Mutations in a nanobody modelled against a DUF5655 domain

A tryptophan on a β-strand marked the site studied here, on a DUF5655 domain-containing protein from Spirochaetia. The binder was a 117-residue nanobody (VHH). All structures and binding changes were computed by modelling each variant, and none was measured.

Target sequence: MDIQTFFASFPESYKIYLVVNEVIDALGPSVVQITTSQIRYTASHHFAYLWIPGRYQKGRVAPLVLSIPLPYVDATVEWKEVVEVSPKVFMHHKELWTSSDLDHRLVHILRSSYAQ

Starting binder sequence: QVQLQESGGGLVEAGGSLRLSCLGSGLISPNYTMGWFRQAPGKEREFVASIDSSGSNTNYADSVKGRFTISRDNAKNTVYLQMSSLKPEDTAVYYCAGFDFPIPIVWGQGTQVTVSS

In silico complex, binder last:
């Protein structure tokens, strides 16, 4: 699946994605994989995920979610949810209602995941 | 569309056992990681257990290890949570979730589990 198909019905999500993708690209080399449900960024490990909650959920939901795996629970960002998805892998979900929600604290956490 | 339906909740004495079931319809059950989560009153929803599409790789929250077992029957599109040695702290609404890992694409409506002391 390509990026255009992934965002075809979600133009607001696409606008935010462009900003997030540029920030992720600036971290360093990564491989991008796209499925019907997610965009996955991989370097030394899978360090970031983007997905569209409106594809699966009814009502008023954020256009985009950035999900970041960490070996610990971060307390510096206000996460929508933090889920231990496997032993000592904590998936941190951040709603992105606009590109300004990708602030310096969130970018710092994203860099930390990239460096793991 | 994928749908999940939980069953098997109820009232049980401390030290007792329950088995929760999660019936999937659509494309979810054979191809996705499945998980159980729970939410007690006034608390955030927390992870309980997960199982991959093959049924071979399972994960558990520390609070339930050794007491709960997740399993799946892909022929029946059903995921199970066998709960043993139940404690009052296990009282919660239990939710089944389907993942294109690690993304939760579908949630069930929940089933109440109440453990009396």
């Amino acid at each position: 699946m390509d990026i255009q198909t992934f965002f075809a019905s979600f133009p607001e999500s696409y606008k935010i994605y462009l900003v997030v993708n540029e920030v992720i690209d600036a971290l360093g080399p990564s491989v991008v994989q796209i499925t019907t449900s997610q965009i996955r960024y991989t370097a030394s490990h899978h360090f970031a995920y983007l997905w569209i909650p409106g594809r699966y959920q009814k009502g008023r939901v954020a256009p985009l979610v950035l999900s970041i795996p960490l070996p610990y629970v971060d307390a510096t960002v206000e996460w929508k949810e933090v889920v231990e998805v496997s032993p000592k892998v904590f998936m941190h979900h951040k709603e992105l209602w606009t590109s300004s929600d990708l602030d310096h604290r969130l970018v710092h956490i994203l860099r930390s995941s990239y460096a793991q | 569309q994928v749908q999940l339906q939980e069953s098997g909740g109820g009232l049980v004495e401390a030290g007792g056992s329950l088995r929760l079931s999660c019936l999937g319809s659509g494309l979810i059950s054979p191809n996705y990681t499945m998980g159980w989560f729970r939410q007690a009153p006034g608390k955030e929803r927390e992870f309980v257990a997960s199982i991959d599409s093959s049924g071979s790789n399972t994960n558990y929250a520390d609070s339930v290890k050794g007491r709960f077992t997740i399993s799946r029957d892909n022929a029946k599109n059903t995921v199970y949570l066998q709960m043993s040695s139940l404690k009052p702290e296990d009282t919660a609404v239990y939710y089944c979730a389907g993942f294109d890992f690690p993304i939760p694409i579908v949630w069930g409506q929940g089933t109440q589990v109440t453990v009396s002391s």

Numbering was sequential along each chain, with no antibody scheme applied. In the starting model, the binder's third hypervariable loop (CDR3) made most of the contacts. Its Asp100 engaged a polar target loop, and Phe101, Pro102 and Ile103 lay against the target's strands, where Ile103 met the tryptophan, Trp51. Binder Ile105 touched Tyr56 in a target helix, while framework residues Phe37 and Phe47 rested on target Val83 and Glu84. Each step mutated the incumbent, the best design up to that point, and was compared with it.

Step 1. Pro102Val probably left the binder holding the target less tightly. Pro102, in CDR3, had nestled against target Tyr49 and Met91, and with valine there the binder could not be placed reliably. Both residues are small and nonpolar, so the loss may have reflected the proline ring's restraint on the loop. The starting design remained the incumbent.

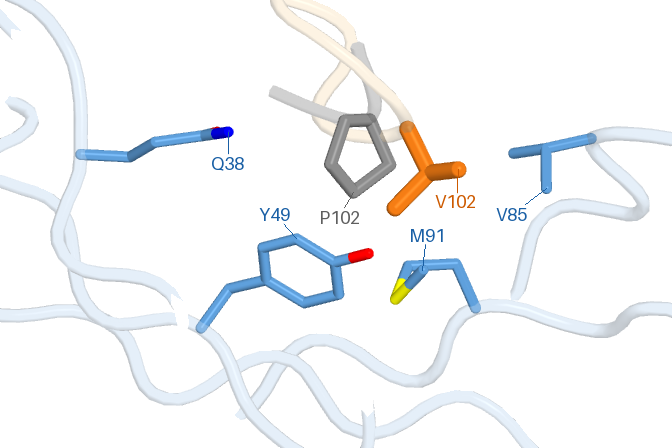
Pro102Val beside target Tyr49, Val85 and Met91, with the old side chain in gray, the new one in orange and target residues in blue. Here and below, any dashes link polar atoms that lie close in one sampled model; the description keeps to bonds found in a majority of the models.

Step 2. The Ile103Pro variant was predicted to be a much weaker binder than the incumbent. Ile103 had leaned on target Gln38, Tyr49 and Trp51, whereas the variant had no dependable bound arrangement. Proline offers less reach toward those aromatic rings and would have stiffened a loop already flanked by Pro102 and Pro104. The mutation was discarded.

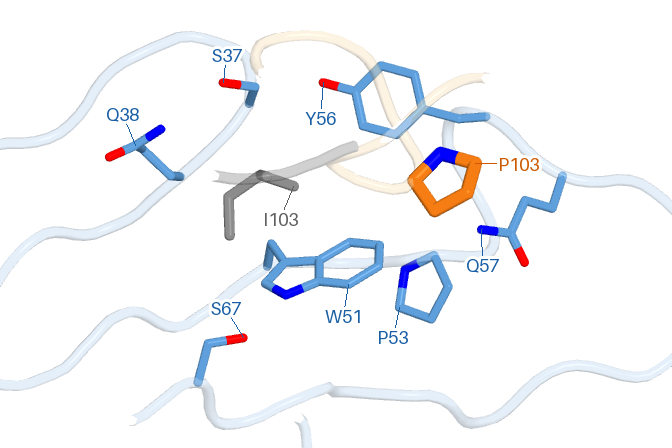
Ile103Pro laid onto the incumbent's pose, near target Gln38, Trp51 and Tyr56.

Step 3. The binder bearing Asp100Pro was expected to stick to the target far worse than the incumbent. Asp100 had formed hydrogen bonds with target Thr35 and Ser37, and a backbone hydrogen bond had linked it to Gln38. No clear complex emerged with proline, which has neither a polar side chain nor a backbone NH to offer this loop. Aspartate was retained.

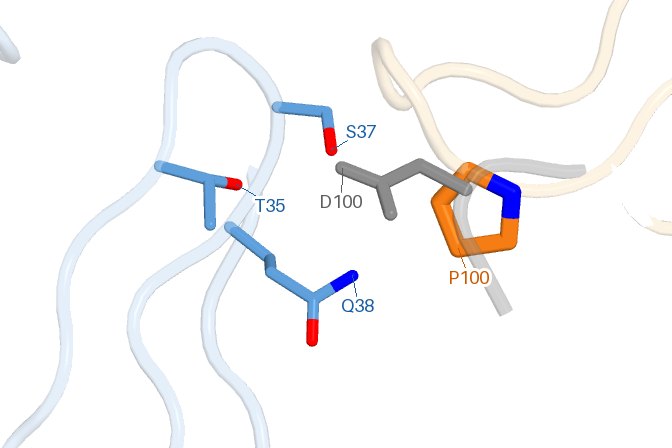
Asp100Pro overlaid on the incumbent's pose, with target Thr35, Ser37 and Gln38.

Step 4. Ile103Tyr probably left the binder attached much less tightly. The fit of isoleucine against target Gln38, Tyr49 and Trp51 gave way to an uncertain placement. An aromatic residue might seem a natural partner for these rings, but the results so far suggested a space suited to isoleucine's particular size and shape. Tyrosine was not kept.

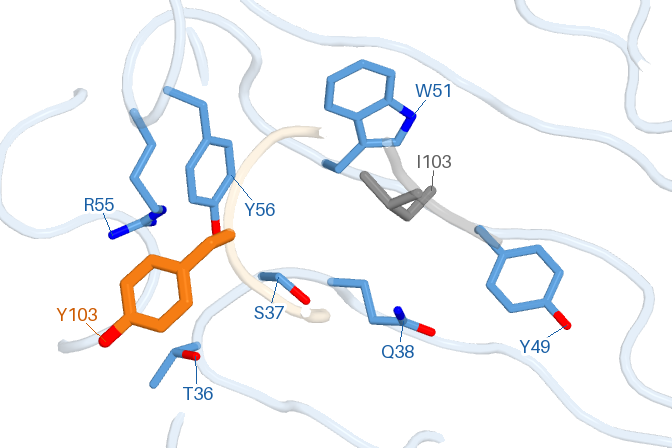
Ile103Tyr superimposed on the incumbent's pose, among target Gln38, Tyr49 and Trp51.

Step 5. The Ile105Pro variant was about equal to the incumbent in predicted binding. Proline gave up the contact with target Tyr56, and the binder shifted. Binder Val2 then reached Tyr56, Phe101 reached Met91 and Ile103 reached Ser37. Meanwhile, Phe37 left target Val83, and Asp100 lost its close fit against Ser37 and its backbone bond with Gln38. Gains and losses apparently balanced, and the incumbent stood.

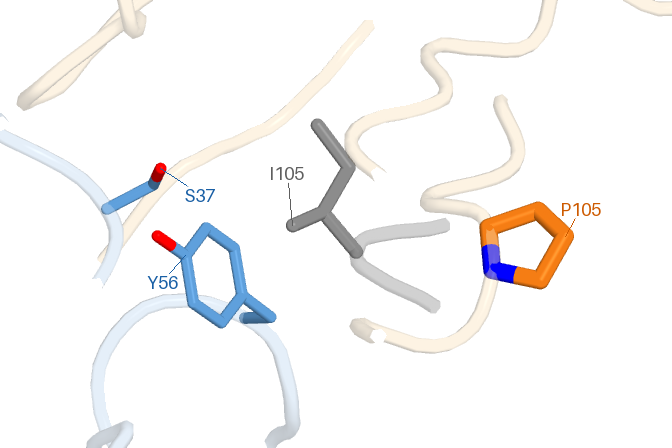
Ile105Pro near target Ser37 and Tyr56.

Step 6. The binder bearing Asn59Met, Ile103Arg and Ile105Met was predicted to stick far worse than the incumbent. Asn59, in CDR2, had made no consistent contact, while the isoleucines had touched the target's aromatic residues. The variant could not be positioned with confidence. A charged arginine in place of the nonpolar contact with Tyr49 and Trp51 was a plausible cause, although the effects could not be separated. All three mutations were dropped.

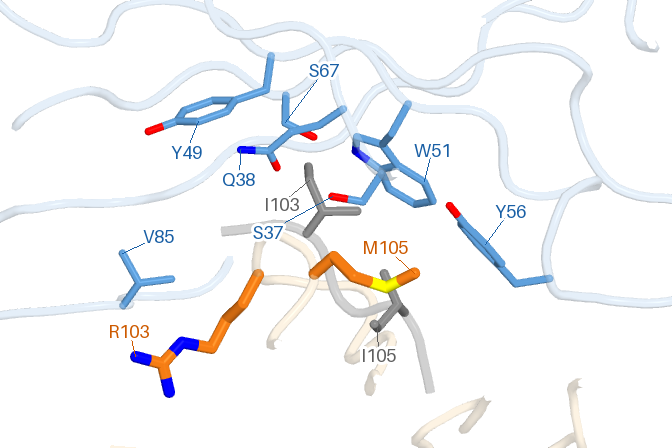
Ile103Arg and Ile105Met, with target Tyr49, Trp51 and Tyr56.

Step 7. Asp100Asn probably loosened the binder's hold greatly. Asparagine is nearly the same size as aspartate and can still form hydrogen bonds, yet the model no longer settled on a complex. The hydroxyls of target Thr35 and Ser37 may have favored a charged carboxylate as their acceptor over a neutral amide. Asp100 stayed.

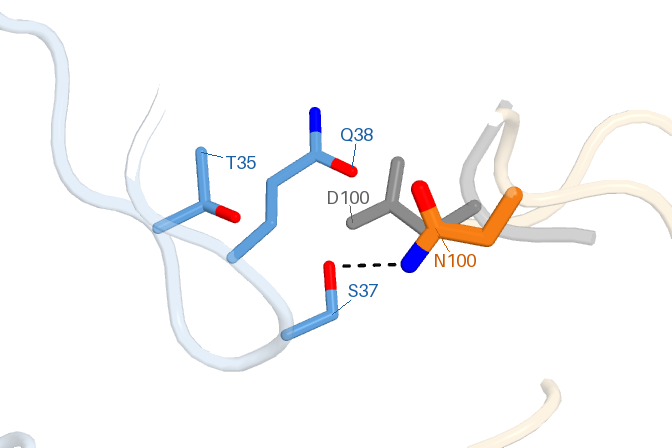
Asp100Asn beside target Thr35, Ser37 and Gln38.

Step 8. The Phe101Val variant was computed to be a much weaker binder than the incumbent. The phenyl ring in CDR3 had covered target Val85, and without it the binding geometry was unresolved. Valine preserved the nonpolar character but was presumably too short to provide the same cover. It was not adopted.

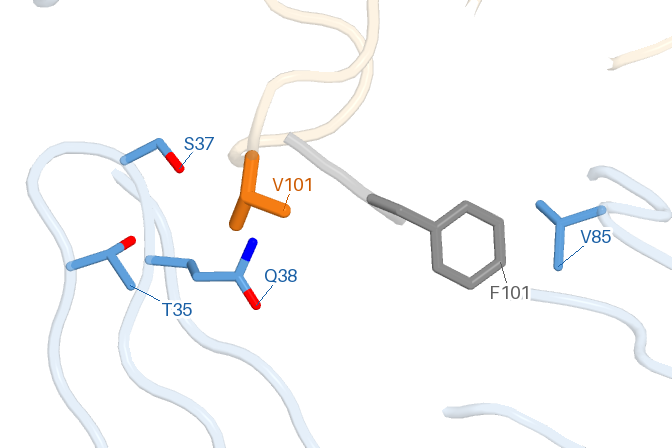
Phe101Val laid onto the incumbent's pose, with target Ser37, Gln38 and Val85.

Step 9. The binder bearing Ile105Leu was predicted to stick to the target far better than the incumbent. Isoleucine had touched only target Tyr56. Leucine kept that contact, added Ser37 and Trp51, and made a backbone hydrogen bond with Gln57. The two residues are isomers, so moving the branch one carbon away from the backbone seemed to allow a closer fit between the target's loop and helix. This variant became the incumbent.

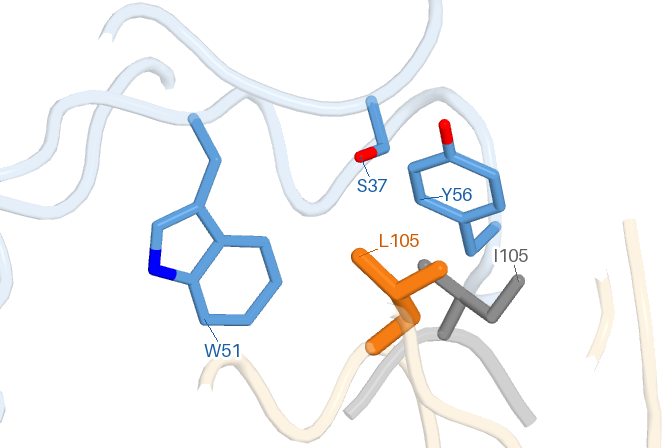
Ile105Leu among target Ser37, Trp51 and Tyr56.

Step 10. Ile103Phe probably left the binder holding on much less tightly. Phenylalanine kept isoleucine's contacts with target Tyr49 and Trp51 and extended to Ser67, Met91 and His93, while binder Val106 gained Tyr56. However, binder Phe47, Phe101 and Pro102 all lost touch with target Val85. The larger ring appeared to gain its local contacts at the expense of the neighboring hydrophobic patch. Isoleucine was retained.

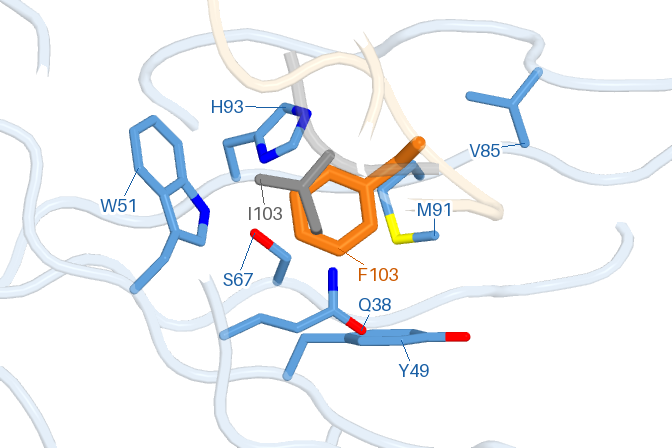
Ile103Phe with target Tyr49, Trp51, Ser67, Val85, Met91 and His93.

Step 11. The variant combining Phe101Trp, Leu105Ile and Val106Asn was predicted to be a much weaker binder than the incumbent. Trp101 still lay on target Val85, but position 105 kept only Tyr56, and Asn106 lost valine's contact with Gln57. Binder Gln1 and Val2 also lost hydrogen bonds to the backbone of target Gly54 and Tyr56, and framework Glu44 left Val82. Reversing step 9 likely contributed, though the other mutations may have too. None was carried forward.

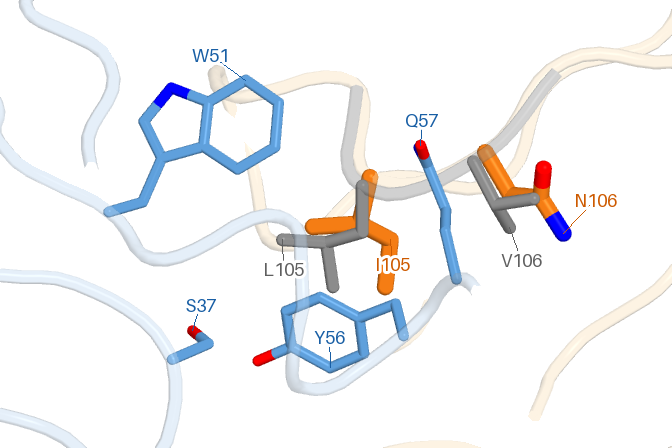
Leu105Ile and Val106Asn near target Ser37, Trp51, Tyr56 and Gln57.

Step 12. The binder bearing Pro30Ser, Asn57Ser and Phe101Trp was expected to stick better than the incumbent. Binder positions 30, in CDR1, and 57, in CDR2, made no lasting contact before or after. Tryptophan met target Val85 as phenylalanine had, perhaps covering it more fully. The contacts did not explain the gain, and no single mutation could be credited. All three entered the incumbent.

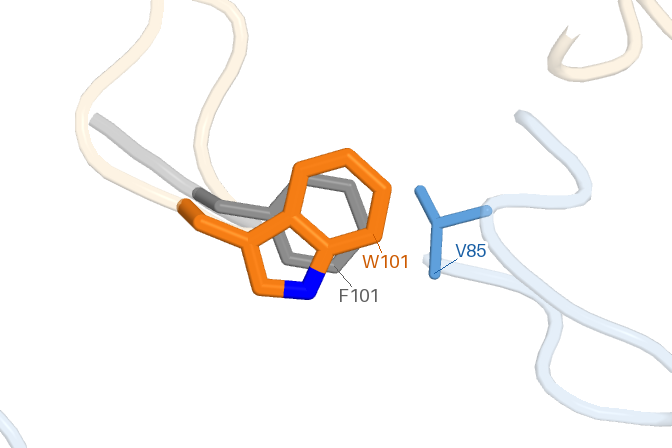
Phe101Trp against target Val85.

Step 13. Phe99Leu probably left the binder gripping the target more tightly. Neither residue at this CDR3 position touched the target consistently, and neighboring Asp100 even lost its hydrogen bond to target Ser37. The contacts therefore did not account for the improvement, which may have arisen from the way the loop was supported. Leu99 was carried forward.

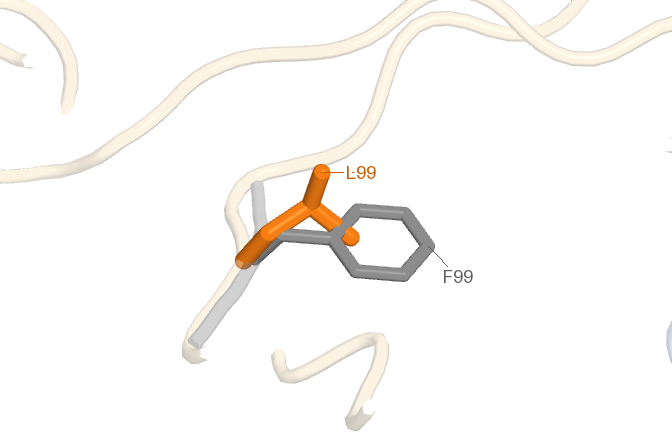
Phe99Leu, with no target residue close enough to be drawn.

Step 14. The Ile103Phe variant of the updated incumbent was predicted to be a much weaker binder. Isoleucine had still rested on target Tyr49 and Trp51, and this time phenylalanine yielded no trustworthy complex. The intervening mutations had apparently not made the position more tolerant of a ring. The incumbent was unchanged.

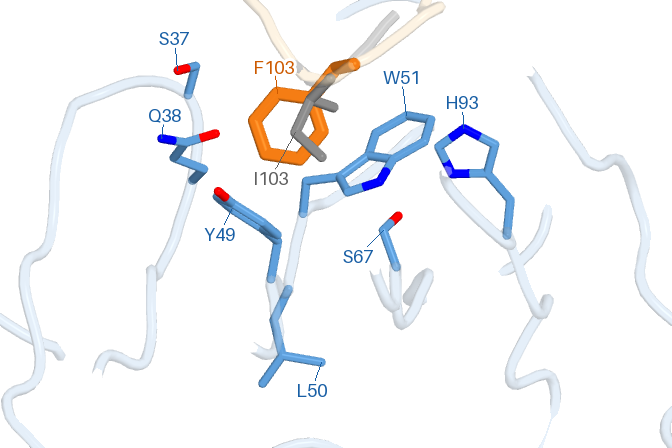
Ile103Phe near target Tyr49, Trp51, Ser67 and His93.

Step 15. The binder bearing Asp100His, Trp101Ile and Pro104Trp was computed to stick far worse than the incumbent. Asp100 had been hydrogen-bonded to target Thr35 and Gln38, Trp101 had covered Val85, and Pro104 had touched His93. The variant's placement was uncertain. Losing the carboxylate and the aromatic ring echoed steps 7 and 8, but the blame could not be divided, and the effect of tryptophan at 104 remained unknown. The set was discarded.

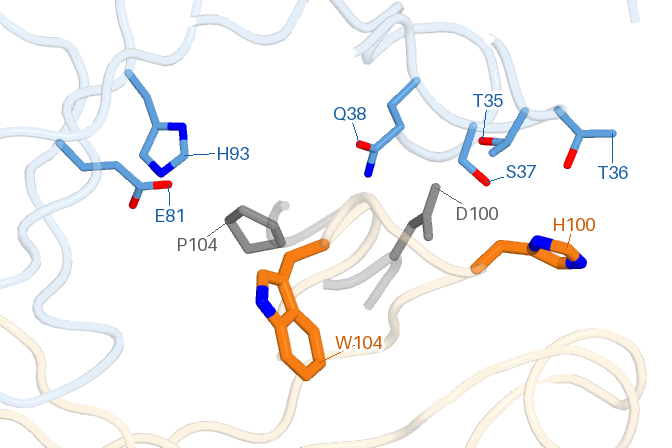
Asp100His and Pro104Trp overlaid on the incumbent's pose, near target Thr35, Ser37, Gln38 and His93.

Step 16. Leu105Met probably left the binder attached much less tightly. Leu105 had fitted against target Ser37 and Tyr56, with its backbone bonded to Gln57, whereas methionine produced no well-defined complex. Methionine is similarly hydrophobic but unbranched and more flexible, so the site seemed to select for leucine's shape. Leucine was kept.

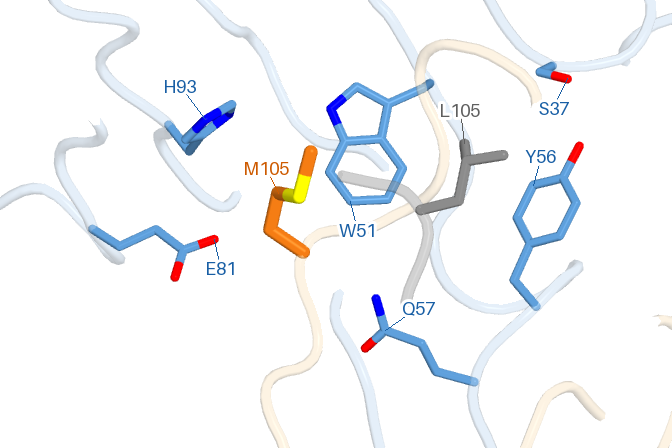
Leu105Met superimposed on the incumbent's pose, near target Ser37, Trp51, Tyr56 and Gln57.

The best design overall came from step 13 and carried Pro30Ser, Asn57Ser, Phe99Leu, Phe101Trp and Ile105Leu. Its interface was modelled with confidence, and its predicted binding was far better than that of the starting design.

Final binder sequence: QVQLQESGGGLVEAGGSLRLSCLGSGLISSNYTMGWFRQAPGKEREFVASIDSSGSSTNYADSVKGRFTISRDNAKNTVYLQMSSLKPEDTAVYYCAGLDWPIPLVWGQGTQVTVSS

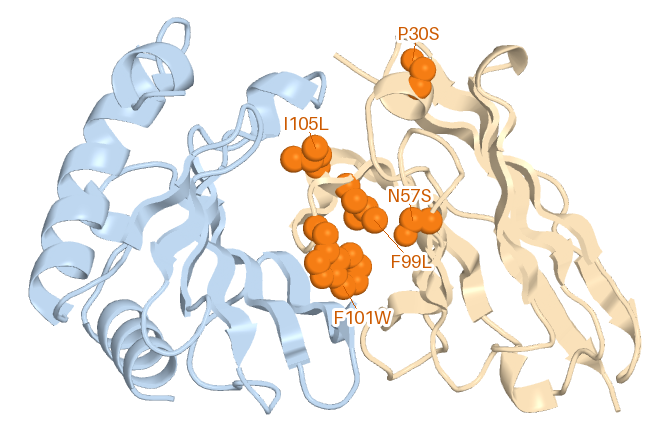
The whole final complex, with the target in pale blue, the binder in pale orange and side chains that differ from the start as orange spheres.

The predictions favored an interface carried by binder positions 100 to 105, each closely matched to its part of the target. Position 100 called for aspartate against the Thr35, Ser37 and Gln38 loop, and position 101 for an aromatic ring over Val85. Proline suited position 102, against Tyr49, Val85 and Met91, and isoleucine suited position 103, against Tyr49 and Trp51. Leucine did best at 105, beside Ser37 and Tyr56, and also improved on phenylalanine at 99 without steady target contact. Around this core, the binder's N-terminus met target Gly54 and Tyr56 to Lys58, and framework Arg45 and Phe47 formed backbone hydrogen bonds with Glu84, although these positions were never varied.

The predictions disfavored losing the carboxylate at 100, shrinking 101, replacing proline at 102, placing proline or an aromatic ring at 103, and substituting methionine for leucine at 105. At the nonpolar positions, side-chain shape appeared to matter more than added bulk or hydrophobicity alone.